# A nanobody against a streptococcal DNA-binding protein

The target is a DNA-binding protein from Streptococcus, possibly just one domain of it. Its binding site is mostly helical, mixing tyrosines and leucines with charged side chains.

Target sequence: MQRLEVYKNYQHLYDLRMAILLNLSTIYLYNQDRNMCKQICYTLLEDAKNKKSYDRLAICYVRIGICTDDSKLIQKGFSLLELTDETSMLAHLKKEVETYHQPKEI

Starting nanobody: QVQLQESGGGLVQAGGSLRLSCAVSGITVSDAINYWYRQAPGKQRELVAIIIGNDNAKYADSAKGRFTISRDNTKNTVYLQMDNLKPEDTAVYYCNATNRPDDYWGQGTQVTVSS

In silico complex, binder last:
Amino acid sequence: MQRLEVYKNYQHLYDLRMAILLNLSTIYLYNQDRNMCKQICYTLLEDAKNKKSYDRLAICYVRIGICTDDSKLIQKGFSLLELTDETSMLAHLKKEVETYHQPKEI
Amino acid sequence: QVQLQESGGGLVQAGGSLRLSCAVSGITVSDAINYWYRQAPGKQRELVAIIIGNDNAKYADSAKGRFTISRDNTKNTVYLQMDNLKPEDTAVYYCNATNRPDDYWGQGTQVTVSS
């Protein structure tokens, strides 16, 4: 019984850590730190696989795609949100792509 | 070296069934997220089905209730069972597997549904 309570507490702390990492990945994206955003998104991607979360998976695909200039990965994330009918999230991530994936040619 | 090989396509009459197989080598399917896409002539490739693990699947609206994605981890193989086929299902079907950050594609198998 006490071992089960400790396991439940670790799971709660792990999930809190993932929520914090999601917020950090947003901050690093907005600050244009693509390397840090990408690294955090790979951690979140593994958690999305373990939790079978299609929304989190799509967020990770789009943000990694922005951070690596991979348009195919961005489209993979959009396709997931279309398939799961997540129109609000799709609109949000499309705005992220417009803002943070625009090539800056000098 | 990773290879994905689709099989099981062919010509079938409307209302019929086909089972597509995607034999995977070089990676373990249970470590990957598995997808089926299709591309009809003159159209963009579209996502048809996705599975994470053995029992968490999602489908495009055009496939719901008729198609079932599954996998057999002991055979390292991904399947698409397609029932009640319609002429609109005519396309090249592609299996796809992702295992961060890698993205692997098969060469495709033709499915043709005649009325």
């Amino acid at each position: 019984m006490q071992r089960l309570e400790v396991y439940k507490n670790y799971q709660h702390l792990y999930d809190l850590r993932m929520a914090i990492l999601l917020n950090l990945s947003t901050i690093y994206l907005y600050n244009q730190d693509r390397n840090m955003c990408k690294q955090i998104c790979y951690t979140l991607l593994e958690d999305a696989k373990n939790k079978k979360s299609y929304d989190r998976l799509a967020i990770c695909y789009v943000r990694i795609g922005i951070c690596t200039d991979d348009s195919k990965l961005i489209q993979k994330g959009f396709s997931l949100l279309e398939l799961t009918d997540e129109t609000s999230m799709l609109a949000h991530l499309k705005k992220e792509v417009e803002t943070y994936h625009q090539p800056k040619e000098i | 070296q990773v290879q994905l090989q689709e099989s099981g396509g062919g010509l079938v009459q409307a209302g019929g069934s086909l089972r597509l197989s995607c034999a995977v080598s070089g990676i373990t399917v249970s470590d990957a997220i598995n997808y089926w896409y299709r591309q009809a002539p003159g159209k963009q490739r579209e996502l048809v089905a996705i599975i994470i693990g053995n029992d968490n699947a999602k489908y495009a609206d055009s496939a719901k209730g008729r198609f079932t994605i599954s996998r057999d981890n002991t055979k390292n193989t991904v399947y698409l069972q397609m029932d009640n086929l319609k002429p609109e299902d005519t396309a090249v079907y592609y299996c796809n597997a992702t295992n961060r950050p890698d993205d692997y594609w098969g060469q495709g198998t033709q499915v043709t549904v005649s009325s």

Every structure and binding outcome here is computed, and nothing has been measured. Residues are numbered sequentially along each chain and belong to the binder unless assigned to the target. Each trial is compared with its parent, the best design so far.

## Trial 1: Ile33Thr and Arg100Lys

When introduced into this binder, threonine in place of Ile33 and lysine in place of Arg100 severely impair predicted binding. In the parent, Ile33 in CDR1 rests against target Lys49 and Leu57, while Arg100 in CDR3 pairs with target Glu46. The variant cannot be placed reliably. Lysine keeps the charge, so threonine's smaller, more polar surface may be the problem.

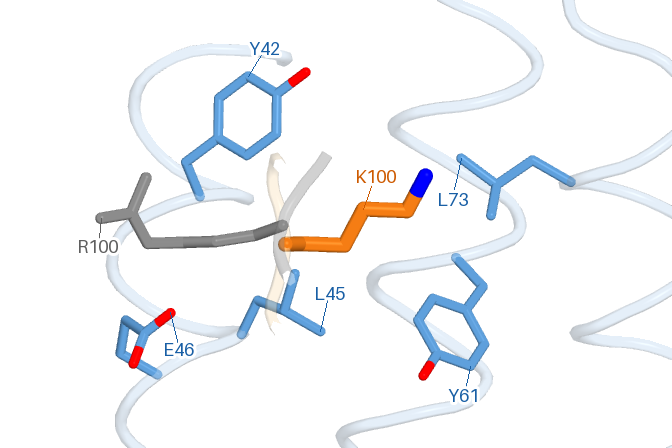
Lysine in place of Arg100 near target Tyr42, Leu45 and Glu46, with the old side chain gray, the new orange and target residues blue. Each close-up shows one of several predicted models, with close polar atoms joined by dashes; the description keeps to bonds found in a majority of the models.

## Trial 2: Asp31Tyr and Tyr59Glu

With tyrosine in place of Asp31 and glutamate in place of Tyr59, predicted binding weakens. Position 31 loses its backbone hydrogen bond to target Lys49, and Ile52 also leaves that lysine, suggesting a poorer fit there. Position 59 only grazes target Leu83 before and after.

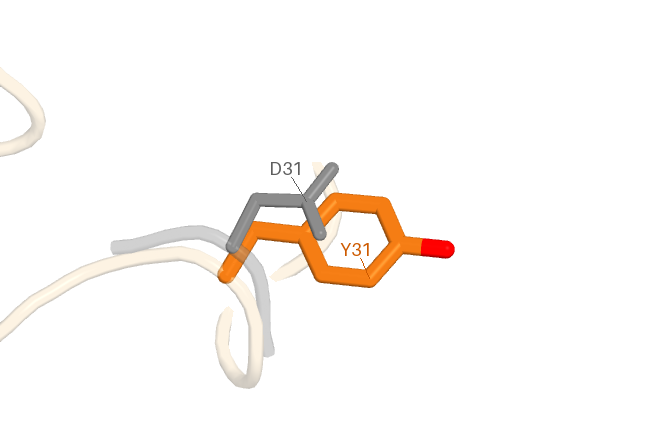
Tyrosine in place of Asp31, with no target residue near enough to draw.

## Trial 3: Asn56Tyr and Arg100Asn

The binder is altered by tyrosine in place of Asn56 and asparagine in place of Arg100. Its predicted grip is thereby loosened. In CDR2, Tyr56 keeps the backbone hydrogen bond to target Tyr54 but loses the other one. Neutral Asn100 touches target Leu45 and forfeits the salt bridge to target Glu46. Tyr37 and Asn96 also release target Lys76, though Thr98 bonds to it.

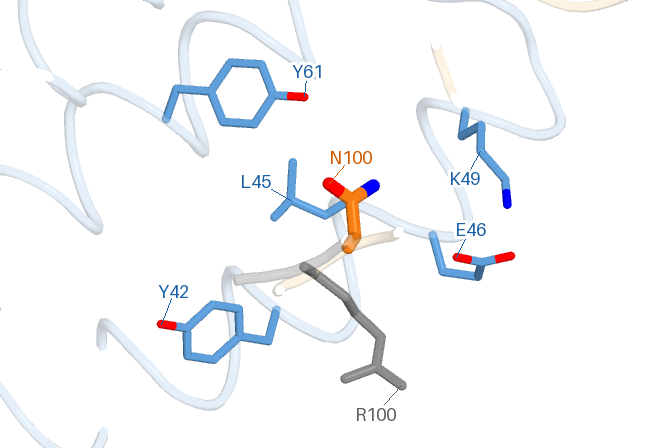
Asparagine in place of Arg100 near target Leu45 and Glu46.

## Trial 4: Tyr35Pro and Asn56Thr

Proline in place of Tyr35 and threonine in place of Asn56 greatly impair predicted binding, leaving no dependable model of the complex. The parent's Tyr35 hydrogen-bonds to target Tyr61 and leans on target Lys76. Proline lacks that reach and may distort the strand, while branched threonine may fit poorly beside target Tyr54.

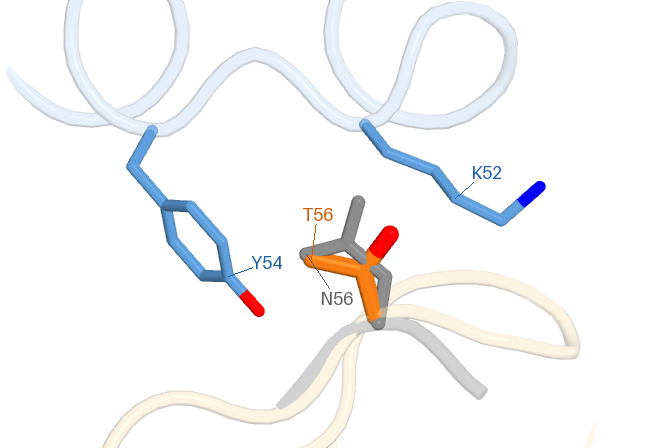
Threonine in place of Asn56, overlaid on the parent's pose beside target Lys52 and Tyr54.

## Trial 5: Asp55Arg and Asp103Tyr

With arginine in place of Asp55 and tyrosine in place of Asp103, predicted binding weakens sharply and the pose becomes uncertain. Charge offers a plausible explanation: Asp103 had formed a salt bridge with target Lys76, and Arg55 would bring positive charge near target Lys52.

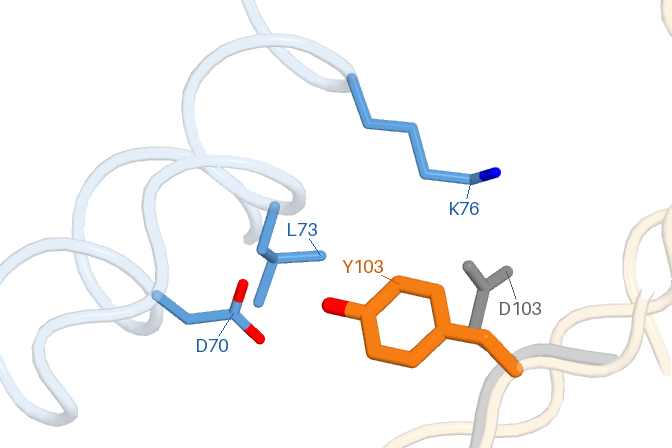
Tyrosine in place of Asp103, overlaid on the parent's pose near target Asp70, Leu73 and Lys76.

## Trial 6: Tyr35Phe and Asn56Ser

The binder receives phenylalanine in place of Tyr35 and serine in place of Asn56. Its predicted grip tightens, and this variant becomes the parent. Phe35 gives up the hydrogen bond to target Tyr61 but still lies against target Lys76. Ser56 keeps both hydrogen bonds to target Tyr54. The smaller residue may let CDR2 settle closer, since Asp55 now pairs with target Lys52 and the Ala57 backbone bonds to target Tyr54.

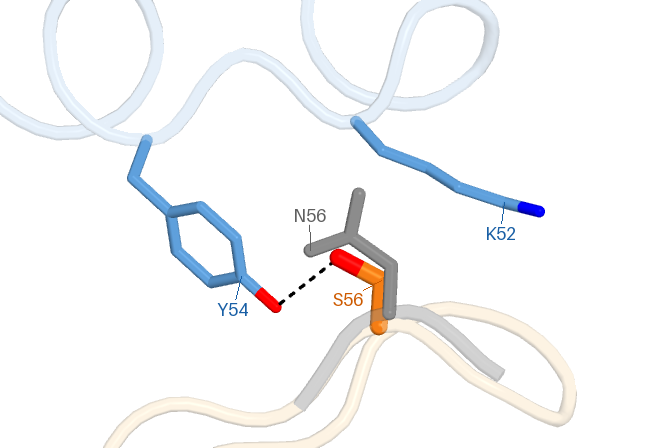
Serine in place of Asn56 beside target Lys52 and Tyr54.

## Trial 7: Ile33Trp and Asp55His

Tryptophan in place of Ile33 and histidine in place of Asp55 greatly impair predicted binding. Trp33 extends its contacts to target Lys52 and Tyr54, and His55 trades the salt bridge for packing and a hydrogen bond to target Tyr54. However, Ser56 and Ala57 each lose a hydrogen bond to that tyrosine. The added bulk may displace CDR2.

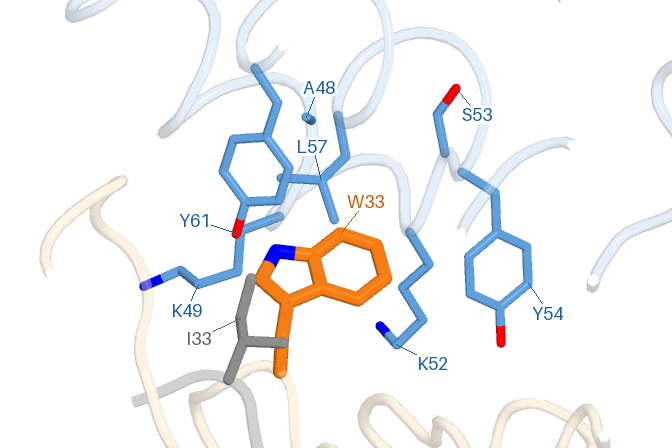
Tryptophan in place of Ile33 among target Lys49, Lys52, Tyr54 and Leu57.

## Trial 8: Phe35Gln and Asn96Asp

With glutamine in place of Phe35 and aspartate in place of Asn96, predicted binding weakens. Asp96 turns a hydrogen bond with target Lys76 into a salt bridge, but Gln35 scarcely reaches that lysine, and Ala57 loses its backbone bond. The new charge pair apparently cannot offset these losses.

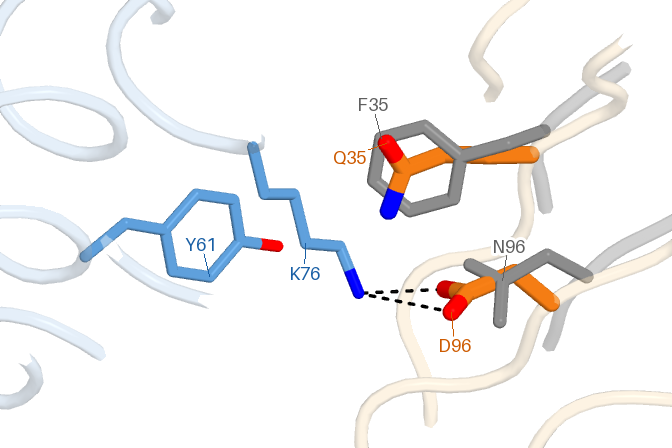
Glutamine in place of Phe35 and aspartate in place of Asn96 near target Tyr61 and Lys76.

## Trial 9: Ile33Thr and Ser56Trp

The binder takes threonine in place of Ile33 and tryptophan in place of Ser56. Its predicted grip is much loosened, and no convincing pose emerges. Threonine offers less nonpolar surface to target Leu57, while tryptophan may crowd the space where serine bonds to target Tyr54.

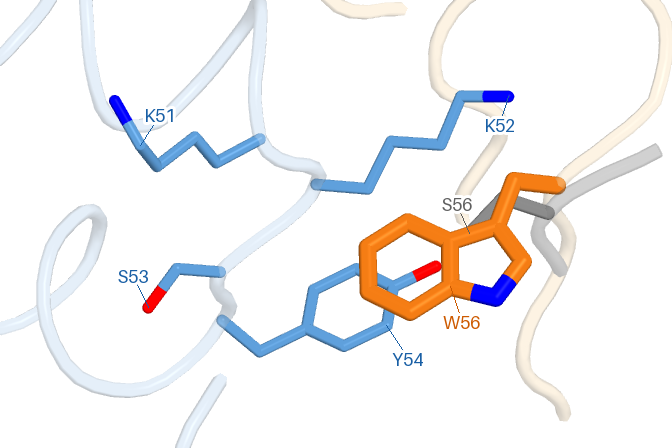
Tryptophan in place of Ser56 near target Lys52 and Tyr54.

## Trial 10: Ala57Trp and Lys58Trp

Tryptophans in place of Ala57 and Lys58 severely impair predicted binding, leaving the binder's placement unresolved. In the parent, Ala57 bonds to target Tyr54 through its backbone, and Lys58 lies along target Tyr54 and Leu83. Two adjacent bulky rings may not fit.

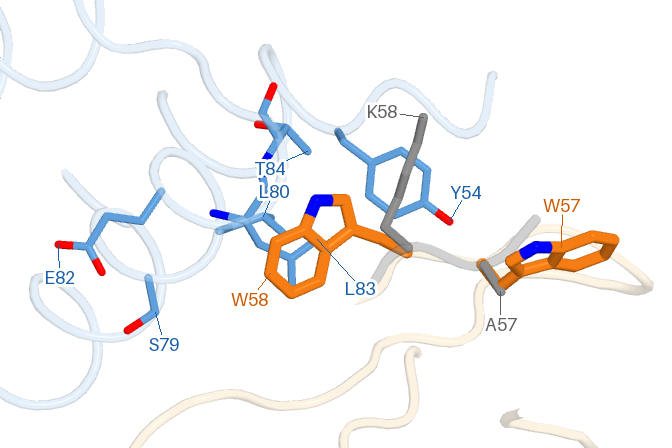
Tryptophans in place of Ala57 and Lys58, overlaid on the parent's pose near target Tyr54, Leu80 and Leu83.

## Trial 11: Phe35Val and Ser56Arg

With valine in place of Phe35 and arginine in place of Ser56, predicted binding falls steeply and the modelled complex is unreliable. Valine may be too short to cover target Lys76, and arginine would put a long, positive side chain beside target Lys52.

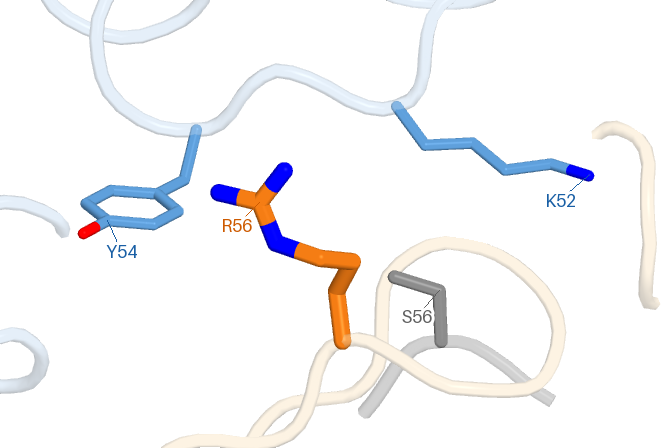
Arginine in place of Ser56 beside target Lys52 and Tyr54.

## Trial 12: Gly53Ser and Thr98Trp

The binder is altered by serine in place of Gly53 and tryptophan in place of Thr98. Its predicted grip tightens, and both mutations pass into the new parent. Trp98 in CDR3 exchanges a hydrogen bond to target Lys76 for broad packing against target Leu45, Tyr61, Leu73 and Lys76. Position 53 remains peripheral, and Asp55 loses its salt bridge. Burial of the ring is the likely benefit, although neither mutation is tried alone.

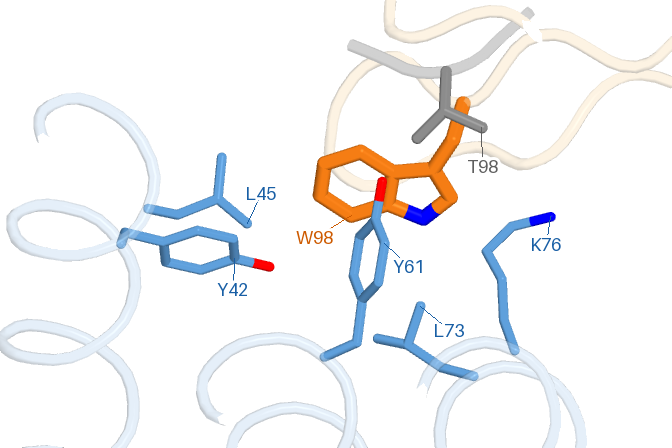
Tryptophan in place of Thr98 among target Tyr42, Leu45, Tyr61, Leu73 and Lys76.

## Trial 13: Ile50Pro and Tyr59His

Proline in place of Ile50 and histidine in place of Tyr59 badly impair predicted binding, and no trustworthy pose remains. Tyr59 had hardly engaged the target, whereas Ile50 sat against target Tyr54 and Leu80. Proline may disrupt both this packing and the strand beneath it.

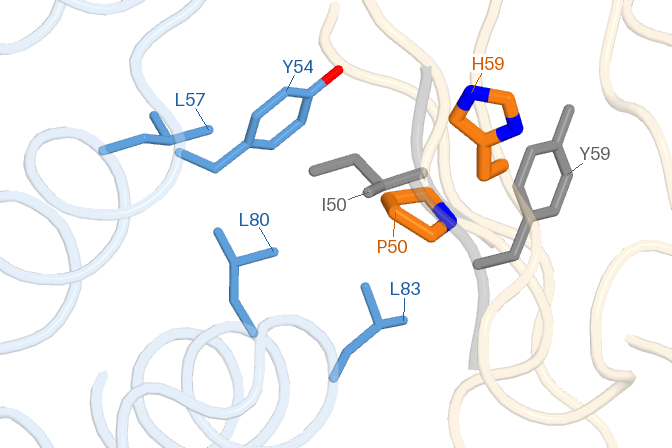
Proline in place of Ile50 and histidine in place of Tyr59, overlaid on the parent's pose near target Tyr54, Leu80 and Leu83.

## Trial 14: Phe35Tyr and Arg100Gly

With tyrosine in place of Phe35 and glycine in place of Arg100, predicted binding weakens. Tyr35 keeps the ring's contacts and restores the hydrogen bond to target Tyr61. Gly100 loses arginine's packing against target Tyr42 and may make CDR3 more flexible, which could outweigh the restored bond.

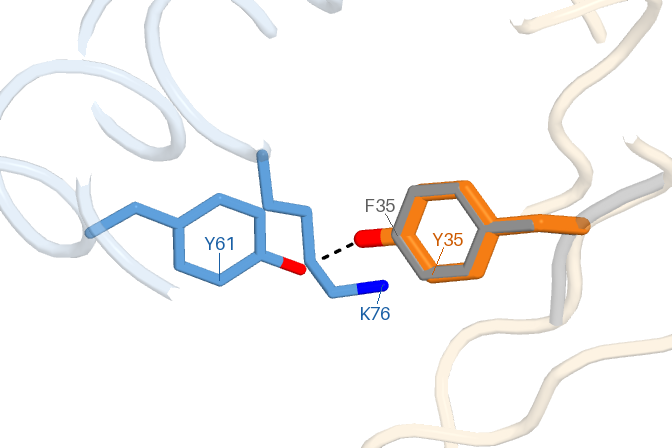
Tyrosine in place of Phe35 beside target Tyr61 and Lys76.

## Trial 15: Asp31Arg and Ser56Asn

The binder receives arginine in place of Asp31 and asparagine in place of Ser56. Its predicted grip loosens greatly. Arg31 keeps the backbone bond to target Lys49 but brings like charge near it. Asn56 retains one hydrogen bond to target Tyr54, yet the backbone bonds from positions 56 and 57 both disappear, suggesting that CDR2 has shifted.

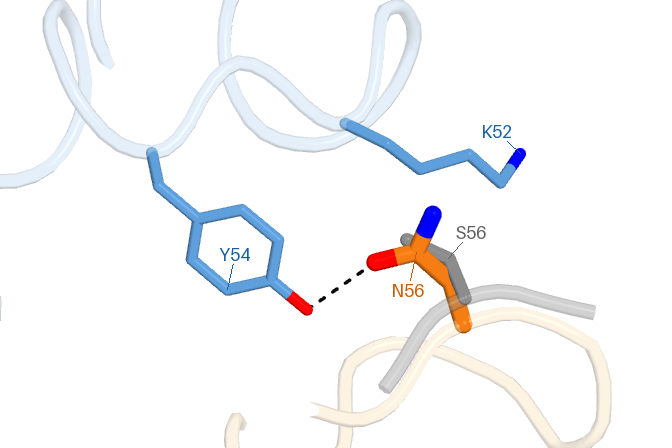
Asparagine in place of Ser56 beside target Lys52 and Tyr54.

## Trial 16: Ala57Leu and Pro101Arg

Leucine in place of Ala57 and arginine in place of Pro101 improve predicted binding, and both are kept. Leu57 preserves the backbone bond to target Tyr54. Where proline only brushed target Tyr42, the longer Arg101 lies against it and hydrogen-bonds to target Gln39. This reach may compensate for Arg100 leaving target Tyr42 and Tyr37 releasing target Lys76.

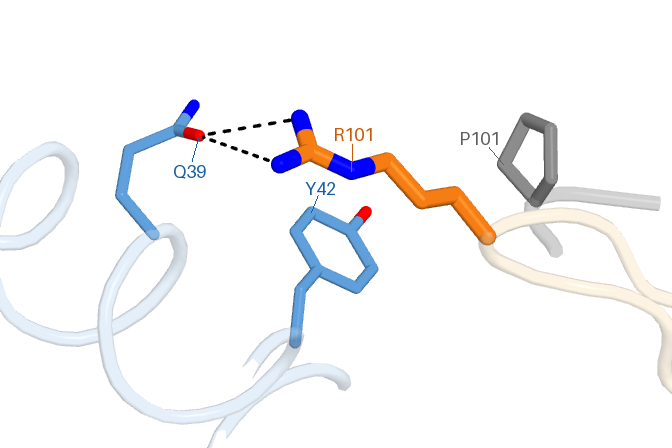
Arginine in place of Pro101 beside target Gln39 and Tyr42.

## What the target wants from a binder

The best design carries Phe35, Ser53, Ser56, Leu57, Trp98 and Arg101. It is predicted to bind far better than the starting nanobody, with a confidently modelled interface.

Final sequence: QVQLQESGGGLVQAGGSLRLSCAVSGITVSDAINFWYRQAPGKQRELVAIIISNDSLKYADSAKGRFTISRDNTKNTVYLQMDNLKPEDTAVYYCNAWNRRDDYWGQGTQVTVSS

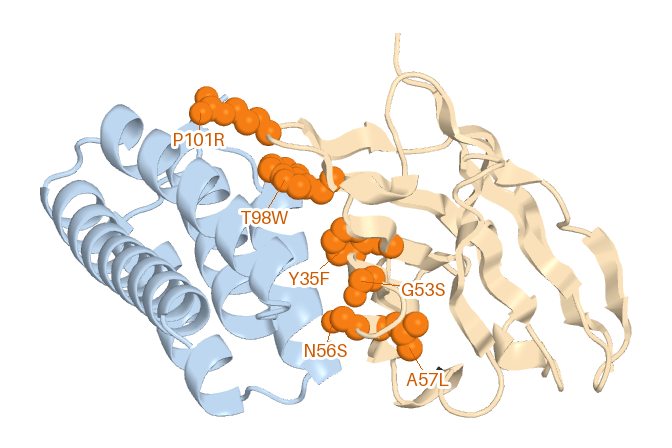
The final complex, with the target pale blue, the binder pale orange and the changed side chains as orange spheres.

Because mutations come in pairs, individual preferences remain inferences. Around target Tyr54, the predictions favor a small polar residue at 56, backbone hydrogen bonds from 56 and 57, and aliphatic packing from Ile50, Ile52 and Lys58. Nearby, Ile33 covers target Lys49 and Leu57, and framework Leu47 meets target Leu80 and Leu83.

Across the rest of the site, they favor an aromatic ring at 35 against target Tyr61 and Lys76, and tryptophan at 98 among target Tyr42, Leu45, Tyr61 and Leu73. Asn96 and Asp103 give target Lys76 polar and acidic partners, while Arg101 reaches target Gln39.

The predictions disfavor proline at 35 or 50, bulky residues at 33 or 56, removal of Arg100, and added positive charge near target Lys49 and Lys52. Framework Asp61 remains close to target Asp85, a possible repulsion that no trial addresses.